# Shaping a nanobody against an acyl carrier protein

A phenylalanine at the end of a helix, followed by a glycine that leaves the backbone open to hydrogen bonding, marks this site on the acyl carrier protein of Rhizobium radiobacter. The binder is a nanobody. All structures and outcomes here are computed, and experiments might tell a different story.

Target sequence: MNTPDINGAIQNILVEHLYVECKPEDIGLSDSLRADLGVDSLGFVELKEQVEKTFGIVIPDSDFTPDNFATVETVAKLVTKKLGEN

Starting nanobody: QVQLVESGGGLVQTGGSLRLSCAASGRLDGVKRIGWFRQAPGKEREFVSSIVLNIDFTFYANSVKGRFTISRDNAKNTVYLQMNSLKAEDTAVYYCAAIELVPRRGGGYVETIYWGQGTQVTVSS

Co-folded model of the target and the binder:
């Protein structure tokens, strides 16, 4: 059982849907998605939509920011926040 | 399109346990999370726990961590809430909720939330 599955799910999205060229487990949680992994503007839109679909959350435009989408770690924190709302 | 039926509520003493069930039926393919909310008299409905179906990830409100456990039976489309070490402040109507994501024209999603009828949990000393 993989208890911290949020980080792993995001790493899998980056490899499987955004085609980051490495193994999911080799993506550092603090790696810059833009600078270190090469995610571009279309990639961030795809990432947002895949995260929404995977976790069953809605990320409004106000949360779709460079700070929230800087790293796996910051995306995971946003996911955790959205899972606890409502 | 989604029907939820809760069961398992009742009267229990402080320190006791109850297990709630939520049977889901209907058109479930867009449902991404199923969870539990509760509403005590005079208070707003609050989140208790949920399970993210795609990855079997469980999430809990801080007030119930370590005491409550959410689980599911995939074959029966049923979600359970095991409530242990119950306290008076756990007294509430407990609602099952199913969160469906509906694709929006132009991208993104809209949430639709389906609610069950609620089941009363009363914790007495």
């Amino acid at each position: 059982m993989n208890t911290p599955d949020i980080n792993g799910a995001i790493q899998n999205i980056l490899v499987e849907h955004l085609y980051v060229e490495c193994k999911p487990e080799d993506i550092g949680l603090s790696d810059s998605l833009r600078a270190d992994l090469g995610v571009d503007s279309l990639g961030f839109v795809e990432l947002k939509e895949q995260v929404e679909k995977t976790f069953g959350i809605v990320i409004p435009d106000s949360d779709f920011t460079p700070d929230n989408f800087a790293t796996v770690e910051t995306v995971a924190k946003l996911v955790t926040k959205k899972l606890g709302e409502n | 399109q989604v029907q939820l039926v809760e069961s398992g509520g009742g009267l229990v003493q402080t320190g006791g346990s109850l297990r709630l069930s939520c049977a889901a039926s209907g058109r479930l393919d867009g449902v991404k999370r199923i969870g539990w909310f509760r509403q005590a008299p005079g208070k707003e409905r609050e989140f208790v726990s949920s399970i993210v179906l795609n990855i079997d990830f469980t999430f809990y409100a801080n007030s119930v961590k370590g005491r409550f456990t959410i689980s599911r039976d995939n074959a029966k489309n049923t979600v359970y809430l095991q409530m242990n070490s119950l306290k008076a402040e756990d007294t509430a109507v407990y609602y099952c909720a199913a969160i469906e994501l509906v694709p929006r024209r132009g991208g993104g999603y809209v949430e639709t939330i389906y609610w069950g009828q609620g089941t009363q949990v009363t914790v007495s000393s």

Numbering runs sequentially along each chain, not by an antibody scheme. At the start, the binder's Lys32 and Arg33 in CDR1 meet target Gly56. Its CDR2 loop covers target Ile6, Phe55 and Leu83, while CDR3 reaches Glu52, Lys53 and Val58. Every replacement is in the binder, and each variant is compared with the parent sequence, the best design so far.

1. Problem: What does V52T/I99V/V110E/T112F do to the starting nanobody? Solution: Predicted binding is stronger, and this becomes the parent sequence. In CDR2, Thr52 keeps valine's shape and its contact with target Phe55 while adding a hydroxyl. The three CDR3 positions have little or no target contact. Elsewhere, binder Arg33 gains a hydrogen bond to the target's Phe55 backbone, and binder Phe57 takes up a Phe55 contact as Ile55 loses one. Closer engagement of Phe55 may explain the gain, though no replacement is isolated.

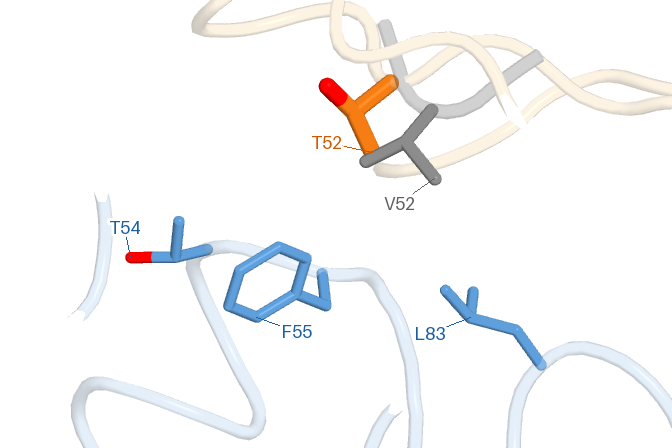
V52T beside target Thr54, Phe55 and Leu83, with the old side chain gray, the new one orange and target residues blue. Only one of the repeated predictions is pictured each time, with dashes for its possible hydrogen bonds; the text goes by what most predictions agree on, which may be fewer bonds.

2. Problem: How does R33Y/D56N/F59Y/E111D fare? Solution: The modelled interface deteriorates sharply, leaving no reliable placement for the binder. In the parent sequence, Arg33 bonds to the target backbone at Phe55 and Gly56, Asp56 has a backbone hydrogen bond to target Thr3, Phe59 rests against Thr80 and Leu83, and Glu111 bonds to Asn86. Tyrosine cannot reproduce arginine's fan of hydrogen-bond donors, which makes R33Y one plausible cause.

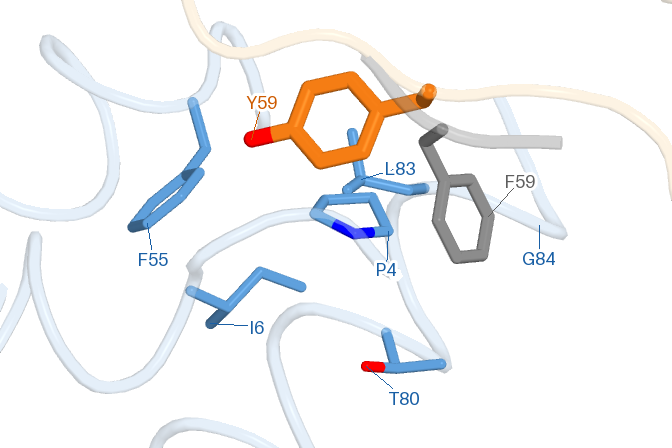
F59Y among target Pro4, Ile6, Phe55, Thr80, Leu83 and Gly84.

3. Problem: What happens with two alanines, N54A/E111A? Solution: Predicted affinity rises, and both are carried forward. Binder Asn54 gives up a hydrogen bond to the backbone of target Thr54, and Glu111 gives up one to Asn86. The alanines only graze Thr54 and Val58, but binder Ile55 regains target Phe55. Exposed hydrogen bonds compete with water, so these may have been worth little.

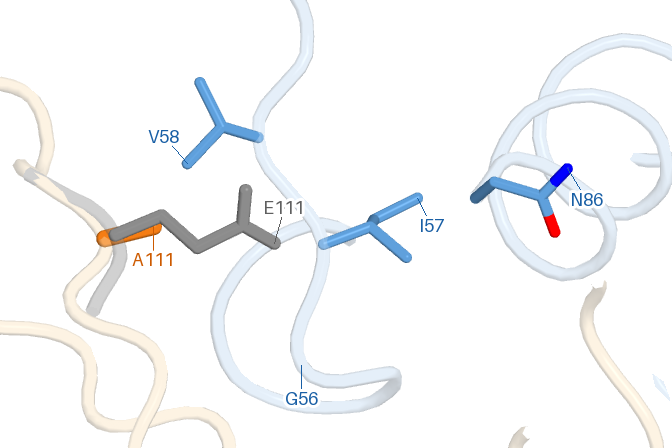
E111A near target Gly56, Ile57, Val58 and Asn86.

4. Problem: What is the effect of Y109H/A111N in CDR3? Solution: The modelled interface improves, giving a new parent sequence. His109 keeps tyrosine's contacts with target Glu49, Glu52 and Lys53 and adds side-chain and backbone hydrogen bonds to Glu52. Asn111 meets Val58 more fully than alanine does. Binder Arg104 also forms a salt bridge with target Asp61, though it comes near the like-charged Lys48. Either replacement could account for the gain.

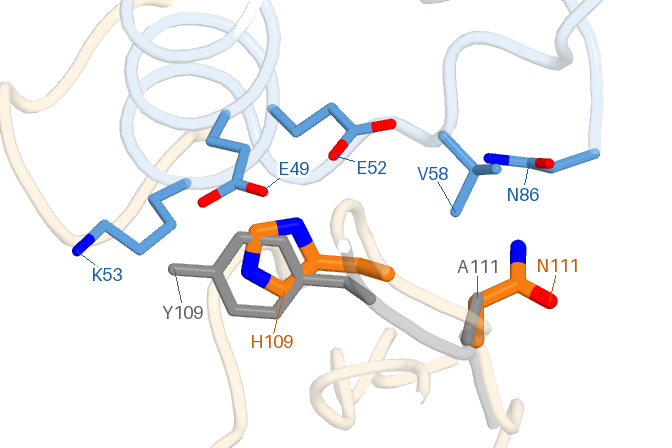
Y109H and A111N with target Glu49, Glu52, Lys53, Val58 and Asn86.

5. Problem: Where does K32Q/H109M lead? Solution: Predicted binding is much weaker. Gln32 still touches target Gly56, as lysine does. Met109 keeps only the Glu52 contact, without histidine's hydrogen bonds, and neighbouring Gly108 loses its backbone bond to target Glu49. CDR3 appears to loosen, but the CDR1 replacement may share responsibility.

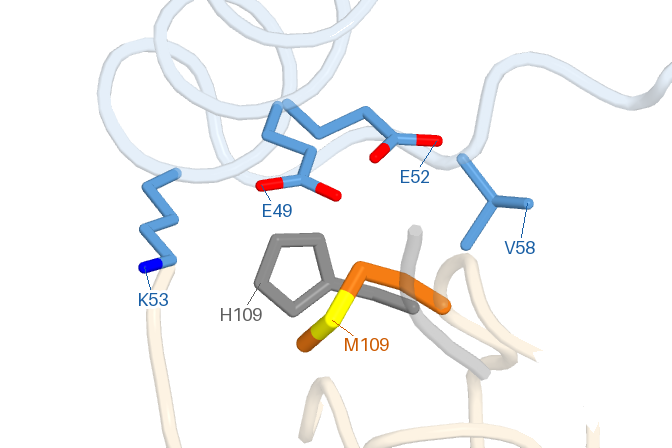
H109M beside target Glu49, Glu52, Lys53 and Val58.

6. Problem: What comes of R33Y/I55V/V99K/H109Y? Solution: Predicted affinity falls steeply, and the complex cannot be modelled with confidence. Arg33's bonds to the target backbone are again at stake. Valine shortens the side chain that meets target Thr54 and Phe55, while lysine puts a long, charged group where Val99 skims Gly56 and Asn86. Tyr109 served in earlier parent sequences, so it seems a less likely cause.

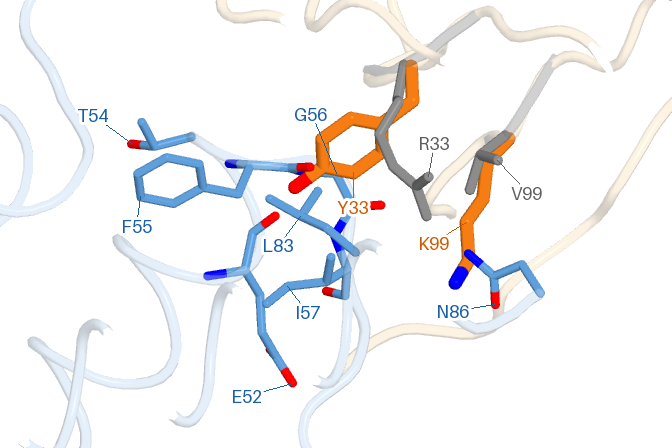
R33Y and V99K, overlaid on the parent sequence's pose, near target Glu52, Phe55, Gly56, Leu83 and Asn86.

7. Problem: How does the interface respond to I55L/F59W/L101I/E110P? Solution: The modelled interface deteriorates badly, with no dependable binding geometry. The first three replacements stay hydrophobic but change shape where the parent sequence touches the target: Ile55 at Thr54 and Phe55, Phe59 at Thr80 and Leu83, and Leu101 at Glu52 and Gly56. Proline restricts the CDR3 backbone near target Val58. Any of these could disturb the fit.

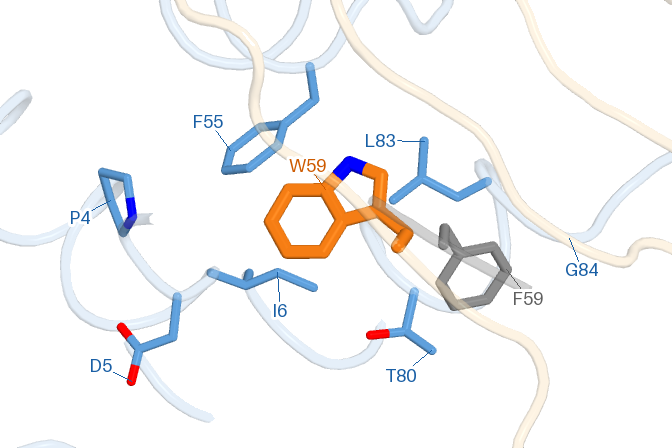
F59W among target Pro4, Asp5, Ile6, Phe55, Thr80, Leu83 and Gly84.

8. Problem: What does K32Q/P103V/H109M bring? Solution: Predicted binding is far weaker. Gln32 only brushes target Lys53 and Gly56. Met109 touches Glu52 and Lys53 without hydrogen bonding, and both the Gly108 bond to target Glu49 and the Arg104 salt bridge to Asp61 disappear. Position 103 has no lasting target contact as proline or valine, so any effect there probably comes through loop shape.

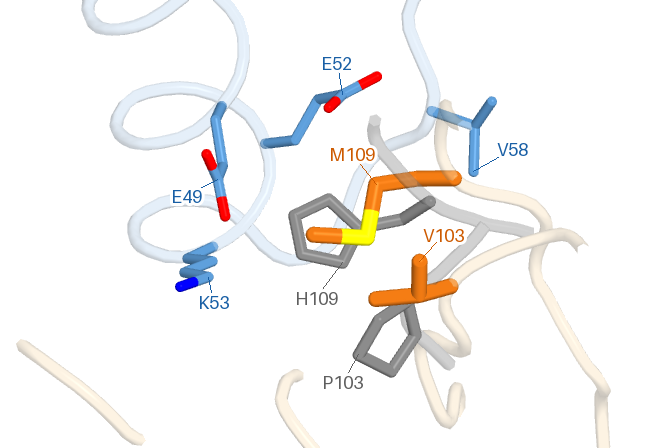
H109M and P103V with target Glu49, Glu52, Lys53 and Val58.

9. Problem: What follows from T52L/I55M in CDR2? Solution: Predicted affinity falls a long way, and the binder's position becomes uncertain. Thr52 and Ile55 both lie against target Phe55 in the parent sequence. Leucine adds bulk and removes a hydroxyl, while methionine trades a compact branch for a flexible chain. The space beside that ring may be too tight for the pair.

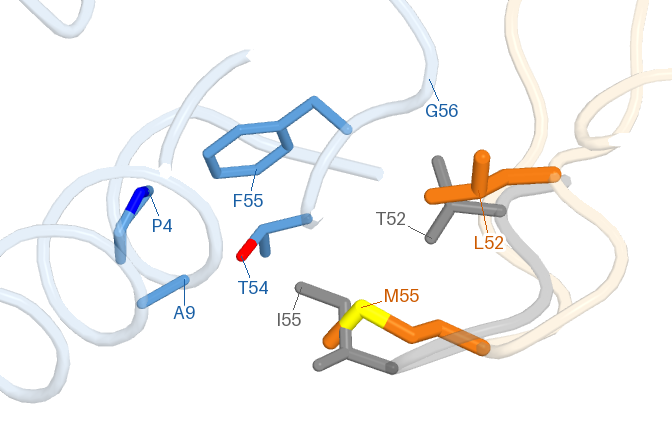
I55M and T52L near target Pro4, Ala9, Thr54, Phe55 and Gly56.

10. Problem: How does K32Q/I34V in CDR1 compare? Solution: Predicted binding is weaker. Lysine's contact with target Gly56 gives way to glutamine's light touch on Lys53 and Gly56. Neither residue at position 34 holds a target contact, although the smaller valine could alter the nanobody's own packing.

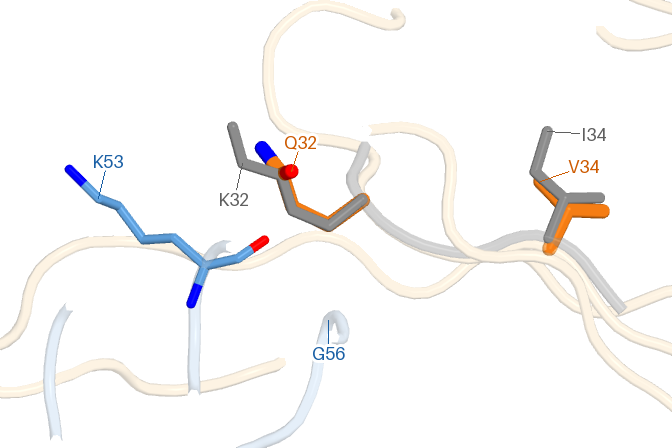
K32Q and I34V with target Lys53 and Gly56.

11. Problem: What is the result of A54S/R104D/H109L/F112Y? Solution: The modelled interface deteriorates markedly. Ser54 adds a hydrogen bond to the target's Thr54 backbone, but CDR3 loses ground. Asp104 cannot pair with target Asp61 and may be repelled by it. Leu109 keeps only a contact with Glu52, Gly108 lets go of Glu49, and Asn111 leaves Val58. Position 112 stays clear of the target. The individual costs cannot be separated.

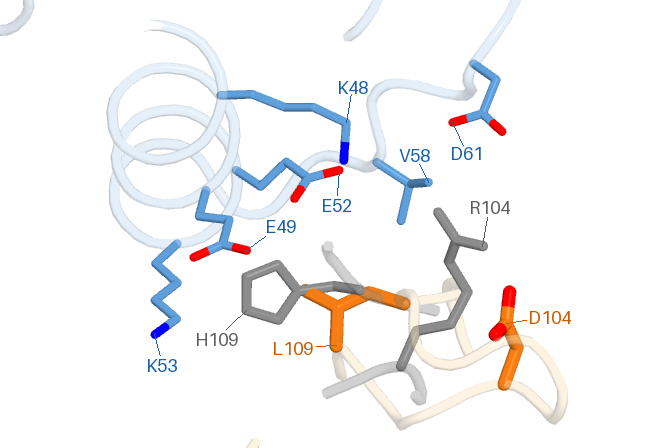
H109L and R104D with target Lys48, Glu49, Glu52, Lys53, Val58 and Asp61.

12. Problem: What about L28T/K32Q, both in CDR1? Solution: Predicted affinity falls. Position 28 has no stable target contact before or after, and Gln32 again sits more loosely by target Gly56 than lysine does. The shared replacement suggests a cost for K32Q in this background, though it is never tested alone.

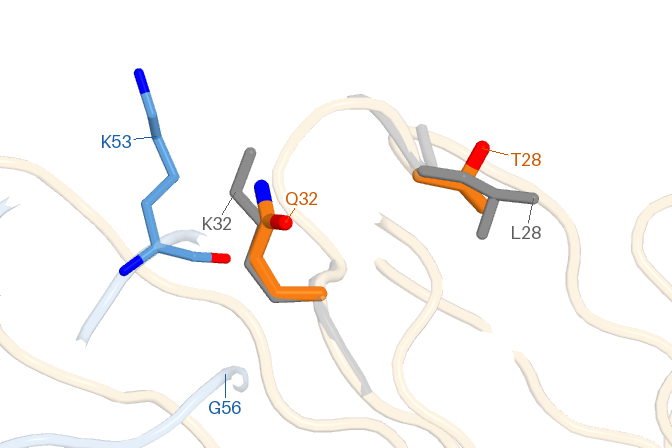
K32Q and L28T with target Lys53 and Gly56.

13. Problem: How does K32D/I55M/G108K/H109E perform? Solution: Predicted binding is drastically weaker, with no trustworthy arrangement of the two proteins. Glu109 would bring a negative charge to target Glu49 and Glu52, where histidine offers hydrogen bonding. Lys108 replaces the flexible glycine whose backbone bonds to Glu49. The variant also reverses the charge beside target Gly56 and reshapes the side chain against Phe55, so repulsion is only one candidate.

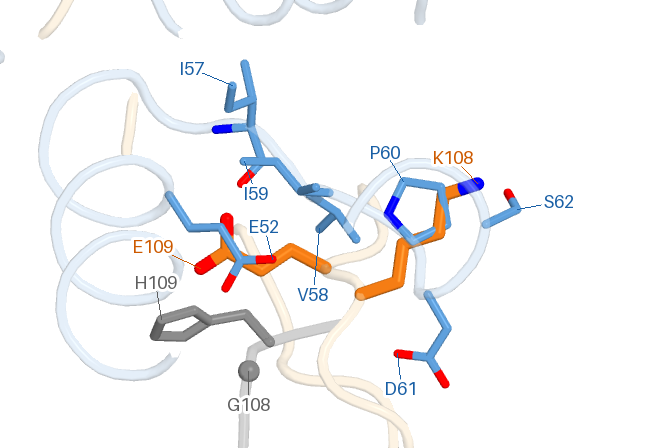
H109E and G108K, overlaid on the parent sequence's pose, near target Glu52, Val58, Pro60 and Asp61.

14. Problem: What does K32F/I55L change? Solution: The modelled interface deteriorates severely, and no convincing complex emerges. Phenylalanine puts a rigid ring where flexible Lys32 meets target Gly56. Leucine moves the branch of the side chain lying against target Thr54 and Phe55. Either shape might fit poorly.

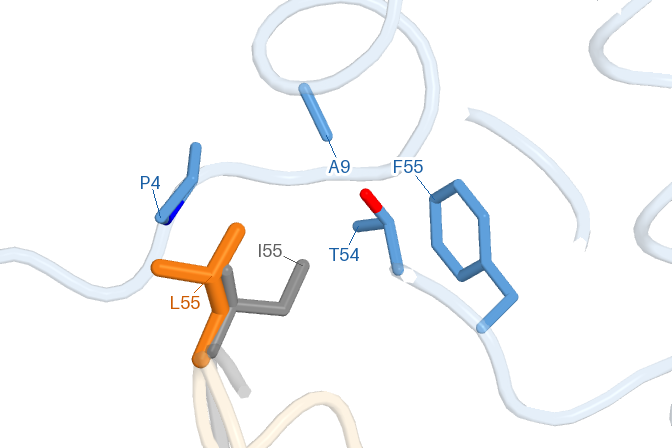
I55L, overlaid on the parent sequence's pose, beside target Pro4, Ala9, Thr54 and Phe55.

15. Problem: How does T52A/I55L/F57L play out in CDR2? Solution: Predicted affinity falls sharply. Ala52 still meets target Phe55, but Leu55 loses it and only grazes Thr54. Binder Phe57 spans target Asp5, Ile6, Phe55 and Leu83, whereas Leu57 reaches just Phe55. Binder Phe59 picks up Ile6 and Phe55 but loses Thr80. This broad patch seems to suit an aromatic ring better than leucine.

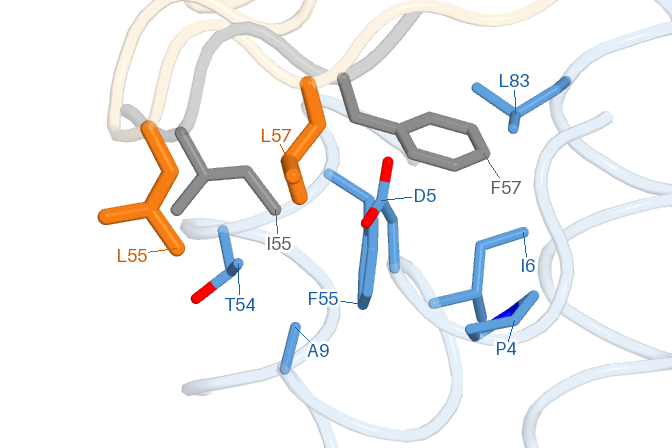
F57L and I55L among target Pro4, Asp5, Ile6, Ala9, Thr54, Phe55 and Leu83.

16. Problem: What happens with H109M/N111G in CDR3? Solution: Predicted binding is about the same, and the parent sequence stays. Met109 touches target Glu52 and Lys53 without hydrogen bonds, and Gly111 hardly reaches Val58. Binder Arg104 leaves both target Asp61 and Lys48, while Arg33 gains a Gly56 contact as Leu101 loses one. Histidine's bonds and the salt bridge thus look dispensable here, so they cannot fully explain the earlier H109M results.

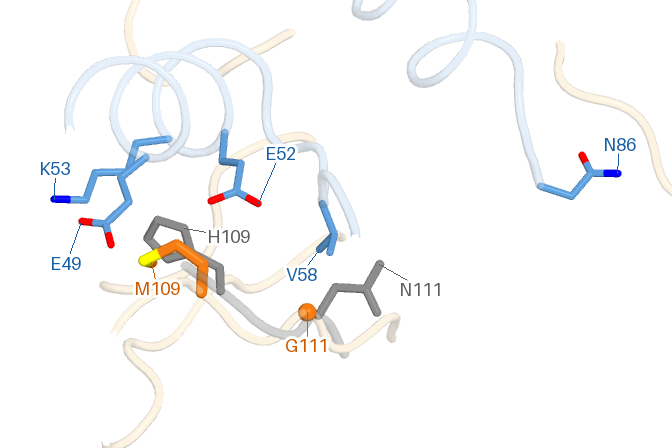
H109M and N111G with target Glu49, Glu52, Lys53, Val58 and Asn86.

17. Problem: Where does A54N/G108L leave the design? Solution: The modelled interface deteriorates greatly, and the binder has no well-defined placement. Asparagine returns beside target Thr54, where earlier parent sequences accommodate it. Suspicion therefore leans toward Leu108, which may crowd target Glu49 or prevent a backbone turn that glycine allows.

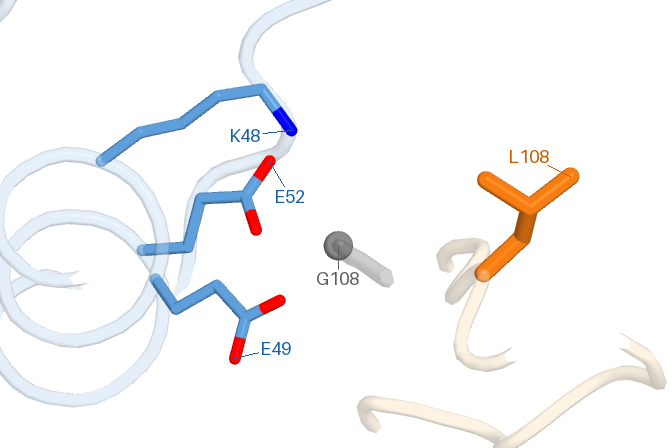
G108L, overlaid on the parent sequence's pose, near target Lys48, Glu49 and Glu52.

18. Problem: What is the effect of K32Q/T52S/H109L? Solution: Predicted affinity rises, and all three are kept. Ser52 stays against target Phe55 and now hydrogen bonds to its backbone, while binder Arg33 loses its own bond there and settles against Gly56. Gln32 brushes target Lys53 and Gly56. Leu109 retains only a Glu52 contact, Gly108 loses its bond to Glu49, and Arg104 moves away from Lys48. Since K32Q and H109L otherwise appear only in variants with weaker predicted binding, serine is the likeliest contributor, though it is not isolated.

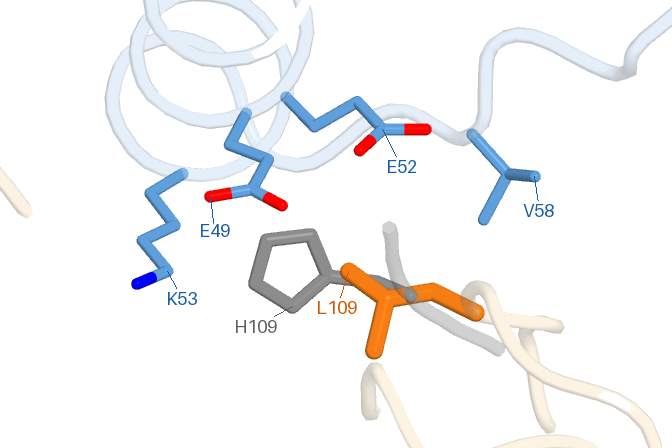
H109L beside target Glu49, Glu52, Lys53 and Val58.

This last variant is the best overall, with a confidently modelled interface and much stronger predicted binding than the start. Its net change is K32Q/V52S/N54A/I99V/Y109L/V110E/E111N/T112F.

Final nanobody: QVQLVESGGGLVQTGGSLRLSCAASGRLDGVQRIGWFRQAPGKEREFVSSISLAIDFTFYANSVKGRFTISRDNAKNTVYLQMNSLKAEDTAVYYCAAVELVPRRGGGLENFIYWGQGTQVTVSS

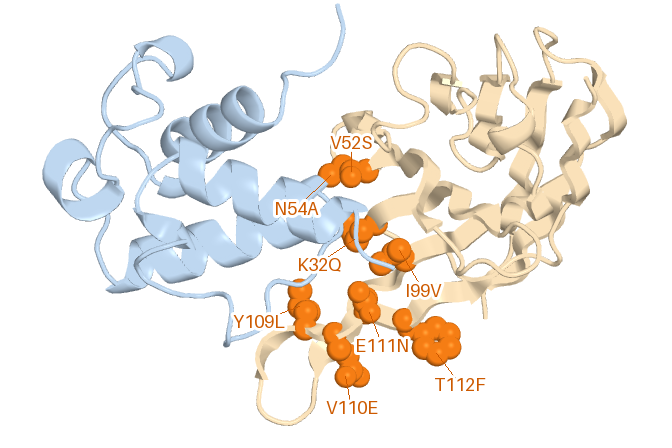
The whole final complex, with the target pale blue, the binder pale orange and side chains that differ from the start as orange spheres.

The predictions favor a binder that combines hydrophobic cover with hydrogen bonds to the target's backbone. In the final model, binder Arg33 bonds to the backbone of Gly56 and Leu83, and a small hydroxyl side chain at position 52 bonds to that of Phe55. Binder Phe57 covers target Asp5, Ile6, Phe55 and Leu83, while Phe59 covers Thr80 and Leu83. Ala54 and Ile55 fit against target Thr54, and Leu101 against Gly56. From the framework, Phe37 and Phe47 meet target Asn86 and Gly84.

The CDR3 edge looks more tolerant. Uncharged side chains at binder positions 109 and 111 can lie against target Glu52 and Val58 without hydrogen bonds, although the result depends on accompanying replacements.

The predictions discourage replacing binder Arg33, Ile55, Phe57, Phe59 or Gly108, enlarging position 52, or putting acidic residues at 104 and 109, near the target's own acids. Each warning comes from variants with several replacements. Together they favor close-fitting shapes around target Phe55 and Leu83, with hydrogen-bond donors aimed at the neighbouring backbone.